# Mutating an antibody Fv against a Pedobacter NlpE C-terminal OB domain-containing protein

Target sequence: MCTRKKLVCVVLLAMGLLWACSGNKGSEQEKGKSLTLKGLYSYGPEVKSFTDCDEGREYWVADSAKNLELEYTNLGFEKPYTPVYIEVECHLVKSDTTTVTGGYDSTMVVTKVLKMSKEIPEGPCNQ

Starting antibody Fv: VH: QVQLKQSDAELVKPGASVKISCKASGYEFDDPLAHWVKQKPEQGLDWIGYIIIYFGRAKYNEKFKDKVTLTADKSSSTASMHLNSLTSEDSAVYFCKRRHEDIDYWGQGTTLTVSS VL: DILMTQSHKFMSTSVGDRVSITCKASQDVEDLLAWYQQKPGRSPKVLIYSASVRHTGVPDRFTGSGSGTDFTLTISNVQSEDLTDYFCQQSLIGRDTFGVGTKLELK

This is the structural model for those sequences.
Amino acid sequence: MCTRKKLVCVVLLAMGLLWACSGNKGSEQEKGKSLTLKGLYSYGPEVKSFTDCDEGREYWVADSAKNLELEYTNLGFEKPYTPVYIEVECHLVKSDTTTVTGGYDSTMVVTKVLKMSKEIPEGPCNQ
Amino acid sequence: QVQLKQSDAELVKPGASVKISCKASGYEFDDPLAHWVKQKPEQGLDWIGYIIIYFGRAKYNEKFKDKVTLTADKSSSTASMHLNSLTSEDSAVYFCKRRHEDIDYWGQGTTLTVSS
Amino acid sequence: DILMTQSHKFMSTSVGDRVSITCKASQDVEDLLAWYQQKPGRSPKVLIYSASVRHTGVPDRFTGSGSGTDFTLTISNVQSEDLTDYFCQQSLIGRDTFGVGTKLELK
């Protein structure tokens, strides 16, 4: 009987902890749908922006992948904000007017860098 | 020492337009981004927007996007702010601000007076 | 926008005194806060950046402290030339916002 009582308490606590861990739905509520976007990335001391060249829409960029800014810096441009072509996995969040987003309506949260290129492919970005 | 020199004070009539310039002197700023800020007497400072001088890309505070146009001339490292359809509400001191080595440097300010 | 609040528009002091000017941000701005001195008809002059780093040539009687949302500029041994306006600026990237300022006056 003690083993059964202890097992039940342990199972309930473990299931409660698992449900609490699985209940990270609150952290995901701040994320939009996962997307793959292609466009121009510009990075410097004060501004981090992405332009969707097909639509012309500009986004503030948050580097959740933690290597986007590093890969850009490793390209070694002399001029900050030199645009580069990127392909990324990301999600979009509406910019809060109480946050530092540089006047952008939406923030692009980059979760994975798929491609970064100094050479801008033929198409809407190379105009 | 790096410096930002702005154009002289302006006295203009309502409905007119004006251009305020901001030119870097000394050696080149390491950040090509130029900010513009409005200060009315005994009021706070309002951020107007920025322009990236060598790419000519500007971003505006929504409050000012119909009032202000930002331009740049990369050959002279000069940013310019155009204000249109002036009213007495536009009377203020306007500053440009640029960053060099993590420190913000301010122009001397340009006083705009719109006589009613 | 990040609101920067300075609770005192005016503060009275005497030469030789110690005074503390406060600034509160509406959200966490880390240590990305600057303090400026502005004399009438002049542009802002940076005193402190990164919350606590004194700019070159600023006297050591000016001290910045705080992080996150609560920041303080302390002026020890106030001099007559210090009797002017002081304001804070959050310097998180993109969109600057400013305190309305605190005017330091002779008592």

The target was an NlpE C-terminal OB domain-containing protein from Pedobacter, possibly represented by only one domain. Binder residues carry the prefix H: (heavy chain) or L: (light chain), and target residues carry none. Numbering is sequential along each chain rather than by antibody convention.

In the starting model, the heavy chain met the target loop residues P45, E46, K79–P83 and Y104, along with S42 and the strand residues V47 and E58. The light chain touched W60, also on a strand. All structures and effects described here were computed, and no binding was measured. Each variant was built on and compared with the current lead, initially the starting Fv.

## L:Q90K/L:I93S

In CDR-L3, L:Q90 had no stable target contact and L:I93 rested against W60. Replacing both was predicted to be neutral, and the lead was unchanged. The serine kept W60, reached V100 and hydrogen-bonded to its backbone, while the lysine found no partner. The pose shifted, however, weakening heavy-chain packing on Y81 and V47 and bringing L:D96 near the like-charged E46, which may have cancelled the gain.

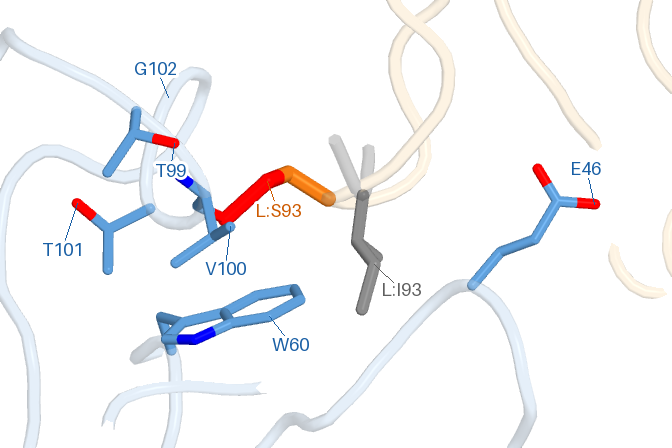
L:I93S near W60 and V100, with the old binder superposed on the new pose, the old side chain gray, the new one orange and target residues blue. Throughout, dashed lines are the polar contacts of just the one model drawn; the discussion ignores those that don't recur across predictions.

## H:L33K/H:Y54D

H:L33 in CDR-H1 packed against E46, V47 and Y81, and H:Y54 in CDR-H2 lay against K79. These mutations were predicted to be strongly deleterious and were discarded. No reliable pose emerged, although a charge introduced into the packing around V47 and Y81 was a plausible cause.

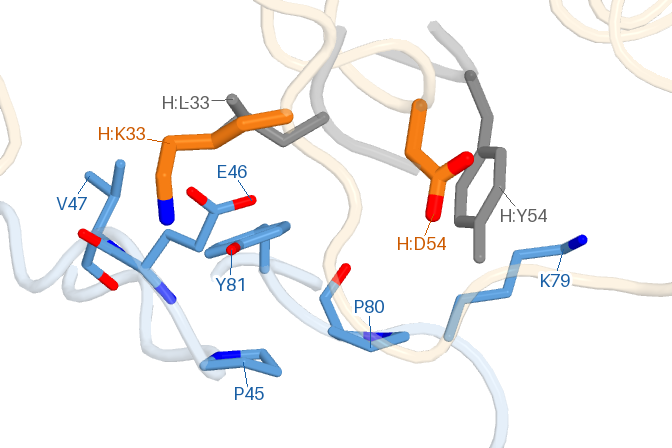
H:L33K/H:Y54D superposed on the earlier pose, with E46, V47, K79 and Y81.

## H:P32S/H:H35F

Within CDR-H1, H:P32 contacted P80 and Y81, and H:H35 hydrogen-bonded to E46. The variant was predicted to be highly deleterious and was dropped. The model could not place it confidently. Serine may have loosened the loop, and phenylalanine cannot offer a carboxylate the hydrogen bond that histidine does.

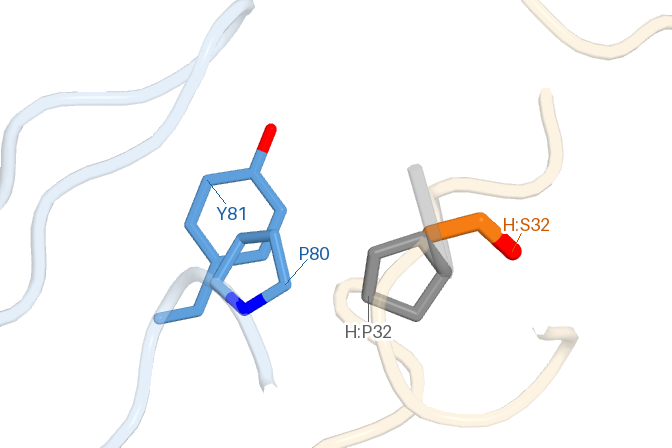
H:P32S superposed on the earlier pose, beside P80 and Y81.

## H:D31N/H:Y54D

H:D31 in CDR-H1 touched P45 and hydrogen-bonded to Y81, but sat near the similarly charged E46. H:Y54 packed against K79. Predicted to be beneficial, this variant became the current lead. In a shifted pose, H:N31 hydrogen-bonded to E46, and both H:D54 and H:E28 formed salt bridges with K79. Better charge matching probably explained the gain. The tolerance of H:Y54D here also implicated H:L33K in the earlier loss of pose.

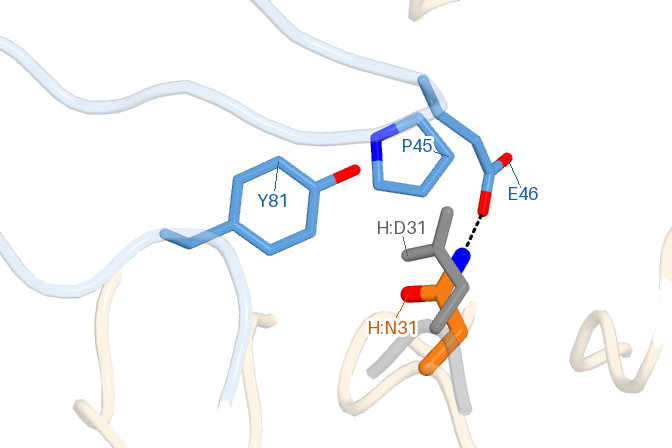
H:D31N with P45, E46 and Y81.

## H:R57K/L:I93V

H:R57 in CDR-H2 hydrogen-bonded to S42, and L:I93 now touched both W60 and V100. The pair was predicted to be beneficial and was carried forward. H:K57 formed a salt bridge with E58 and a hydrogen bond to S49, while L:V93 extended its contacts to T101 and G102. Either the new charge pair or a closer fit of the smaller valine could have been responsible.

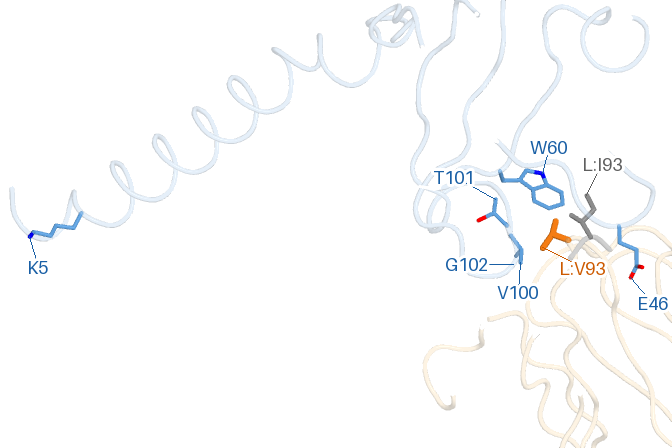
L:I93V with W60, V100, T101 and G102.

## H:R99S/L:V93I

H:R99 in CDR-H3 lay against E46, and L:V93 contacted W60 and V100–G102. This combination was predicted to be deleterious, so the lead stood. The serine scarcely reached E46, and the restored isoleucine held only V100. Reduced packing at both sites and the loss of a positive charge near E46 were likely contributors.

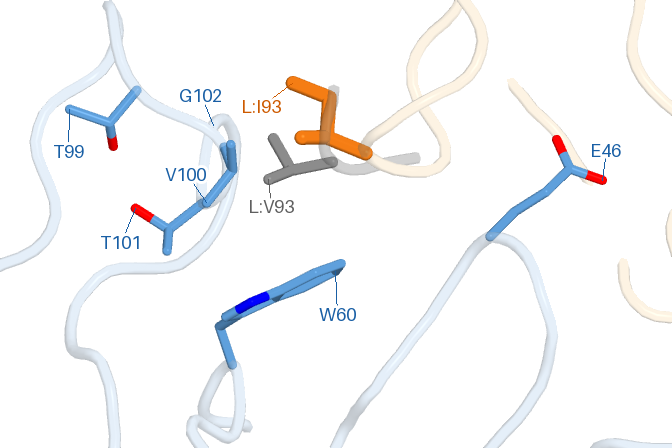
L:V93I with W60 and the T99–G102 segment.

## H:E28D/H:F55T

H:E28 in CDR-H1 formed a salt bridge with K79, while H:F55 in CDR-H2 covered Y81, T82 and P83. Shortening both was predicted to be neutral and was not retained. The aspartate only grazed K79, the threonine made marginal contact with Y81 and P83, and H:K57 lost its bond to S49. The contacts did not explain why these losses cost so little.

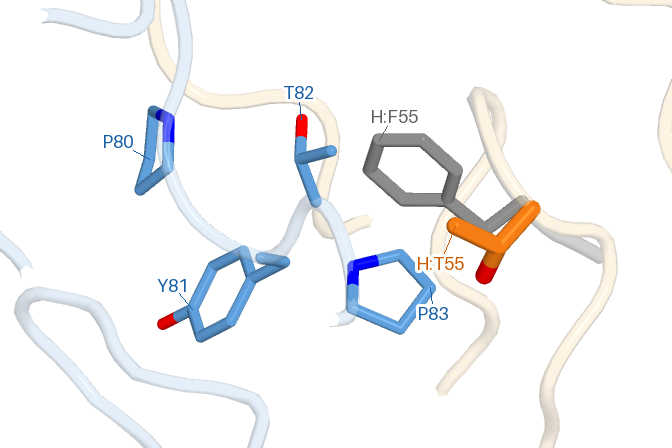
H:F55T beside the P80–P83 loop.

## H:L33W/H:K59R

H:L33 sat against E46, V47 and Y81, and H:K59 in CDR-H2 paired with E58 while packing on Y104. The effect was predicted to be strongly deleterious, leaving the lead in place. No dependable pose was obtained. Because arginine preserved the charge, the bulky tryptophan was the likelier cause, suggesting that position 33 needed a modest nonpolar side chain.

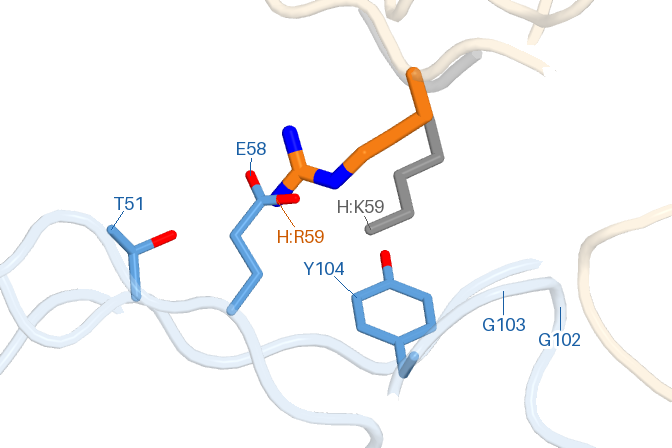
H:K59R superposed on the earlier pose, with E58, G103 and Y104.

## H:H35K/H:K59N

H:H35 hydrogen-bonded to E46, and H:K59 engaged E58 and Y104. The exchange was predicted to be neutral and was not adopted. H:K35 and H:R99 both formed salt bridges with E46, and L:R95 reached G103. H:N59 kept only a hydrogen bond to E58, so stronger pairing at one glutamate may have balanced weaker pairing at the other.

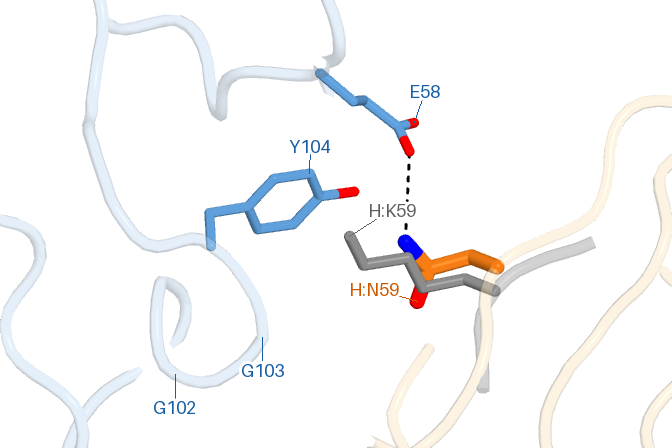
H:K59N with E58, G103 and Y104.

## H:P32D/L:R95F

H:P32 packed against P80 and Y81, and L:R95 in CDR-L3 touched G102. These mutations were predicted to be deleterious and were set aside. The phenylalanine added V100, but the aspartate made no lasting contact and the pose moved. Salt bridges from H:D30 to K79 and H:R99 to E46 appeared, while the H:E28–K79, H:N31–E46 and H:K57–S49 interactions disappeared. Losing the proline's packing may have unsettled CDR-H1.

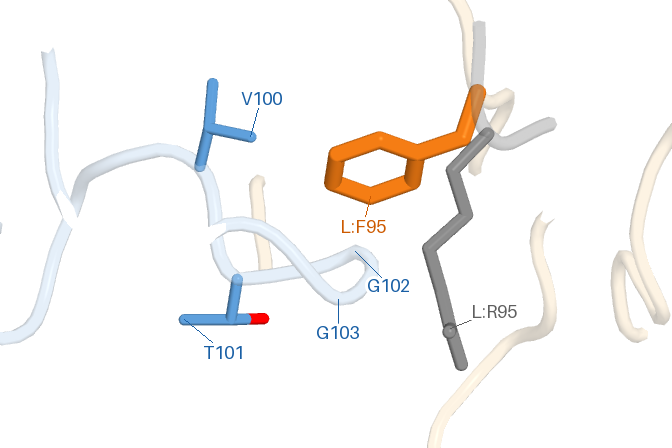
L:R95F beside the V100–G103 loop.

## H:I52V/H:F55L

In CDR-H2, H:I52 contacted Y81, and H:F55 spanned Y81–P83. Although chemically mild, the changes were predicted to be highly deleterious, and the lead was kept. Both new residues touched only Y81, while H:K57 lost S49 and L:V93 lost V100. Trimming two neighbors together may have loosened the fit, since the earlier threonine had shown that losing the ring alone could be tolerated.

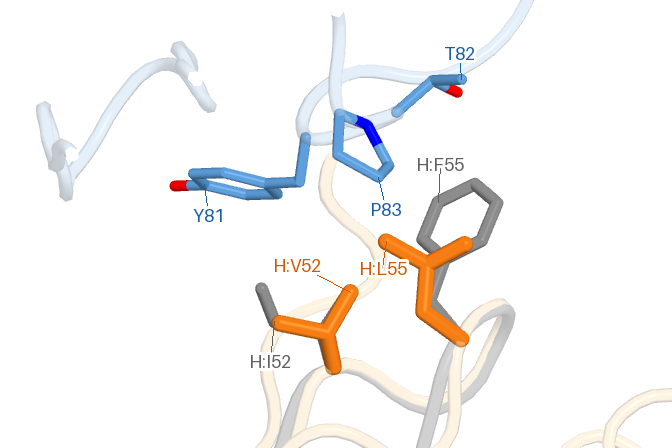
H:I52V/H:F55L with Y81, T82 and P83, the old binder superposed on the new pose.

## L:L32K/L:V93Q

L:L32 in CDR-L1 made no persistent target contact, whereas L:V93 touched W60 and V100–G102. The variant was predicted to be beneficial and replaced the lead. L:K32 remained without a partner, L:Q93 packed against W60 and T101, and H:N31 gained contact with P45. These contacts offered no clear explanation, and neither mutation could be credited alone.

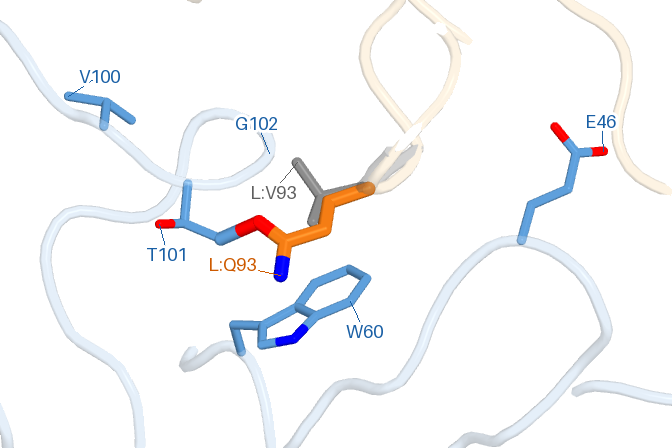
L:V93Q with W60, V100, T101 and G102.

## H:F55Y/H:R99K

H:F55 covered Y81–P83, and H:R99 lay against E46. Together the mutations were predicted to be neutral and were not kept. The tyrosine preserved the ring's packing and hydrogen-bonded to T82, and the lysine still touched E46. L:Q93 gained V100 and a bond to the T101 backbone, perhaps offset by lost packing of H:N31 on P45 and H:D54 on K79.

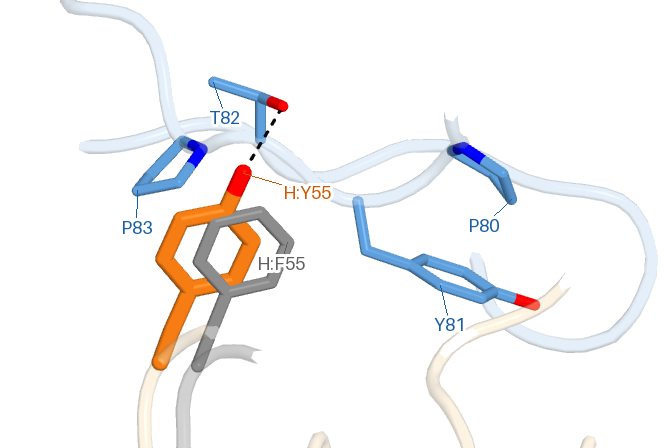
H:F55Y beside P80, Y81, T82 and P83.

## H:F55Y/H:A58T

H:F55, resting on Y81–P83, was mutated alongside H:A58, a CDR-H2 residue with no stable target contact. The result was predicted to be neutral, and the lead remained. The threonine did not engage the target. The tyrosine again bonded to T82, and the same packing on P45 and K79 was lost, suggesting that the hydroxyl brought no net advantage.

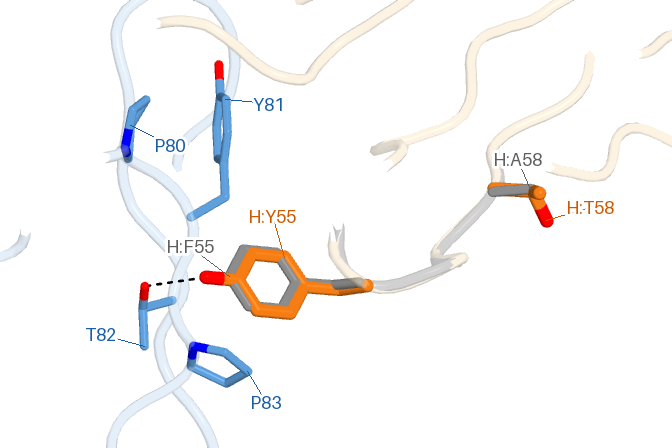
H:F55Y/H:A58T with the P80–P83 loop.

## H:N31K/H:F55I

H:N31 touched P45 and hydrogen-bonded to E46, while H:F55 packed along Y81–P83. This pair was predicted to be strongly deleterious and was rejected. Despite its complementary charge, the lysine made no steady contact with E46 or any other target residue, and the isoleucine only brushed Y81 and P83. Weakening the hold on both target loops at once probably caused the decline.

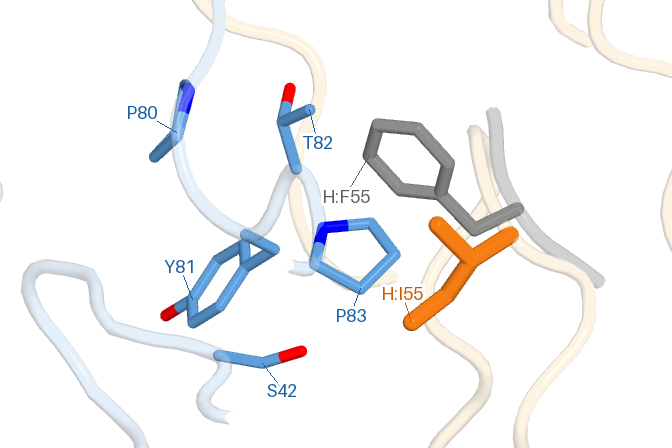
H:F55I with S42 and the P80–P83 loop.

## The final design and the target's preferences

The best design overall was the lead established by L:L32K/L:V93Q.

Final sequence: VH: QVQLKQSDAELVKPGASVKISCKASGYEFDNPLAHWVKQKPEQGLDWIGYIIIDFGKAKYNEKFKDKVTLTADKSSSTASMHLNSLTSEDSAVYFCKRRHEDIDYWGQGTTLTVSS VL: DILMTQSHKFMSTSVGDRVSITCKASQDVEDKLAWYQQKPGRSPKVLIYSASVRHTGVPDRFTGSGSGTDFTLTISNVQSEDLTDYFCQQSLQGRDTFGVGTKLELK

It differed from the start by H:D31N/H:Y54D/H:R57K/L:L32K/L:I93Q and was predicted to be far better, although its modelled interface was only moderately confident.

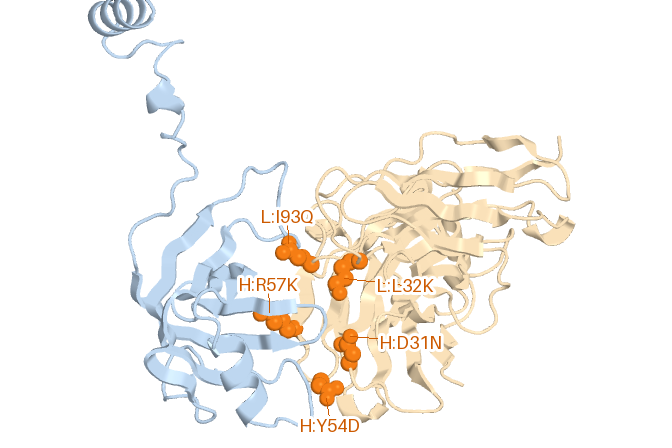
The final complex, with the target pale blue, the binder pale orange and side chains that differ from the start as orange spheres.

Because mutations came in pairs, individual preferences remained inferences. The predictions favored complementing the target's charges. E46 suited hydrogen-bond donors and nearby positive charge, supplied by H:N31, H:H35 or a lysine in its place, and arginine or lysine at H:99. It also bonded to the L:G94 backbone. K79 suited aspartate at H:54, and E58 suited lysines at H:57 and H:59.

Around Y81, the predictions favored nonpolar packing from H:P32, H:L33, H:I52 and phenylalanine or tyrosine at H:55, although threonine there was tolerated in one variant. H:Y50 linked V47 and Y104. Near W60 and T101, L:93 accepted several uncharged side chains, with valine and glutamine appearing in improved leads.

The changes to avoid, according to the predictions, were charge or bulk at H:33, replacement of H:P32, and trimming H:52 and H:55 together. Also disfavored were an acid, or a lysine that failed to engage E46, at H:31, and removal of that glutamate's partners at H:35 and H:99.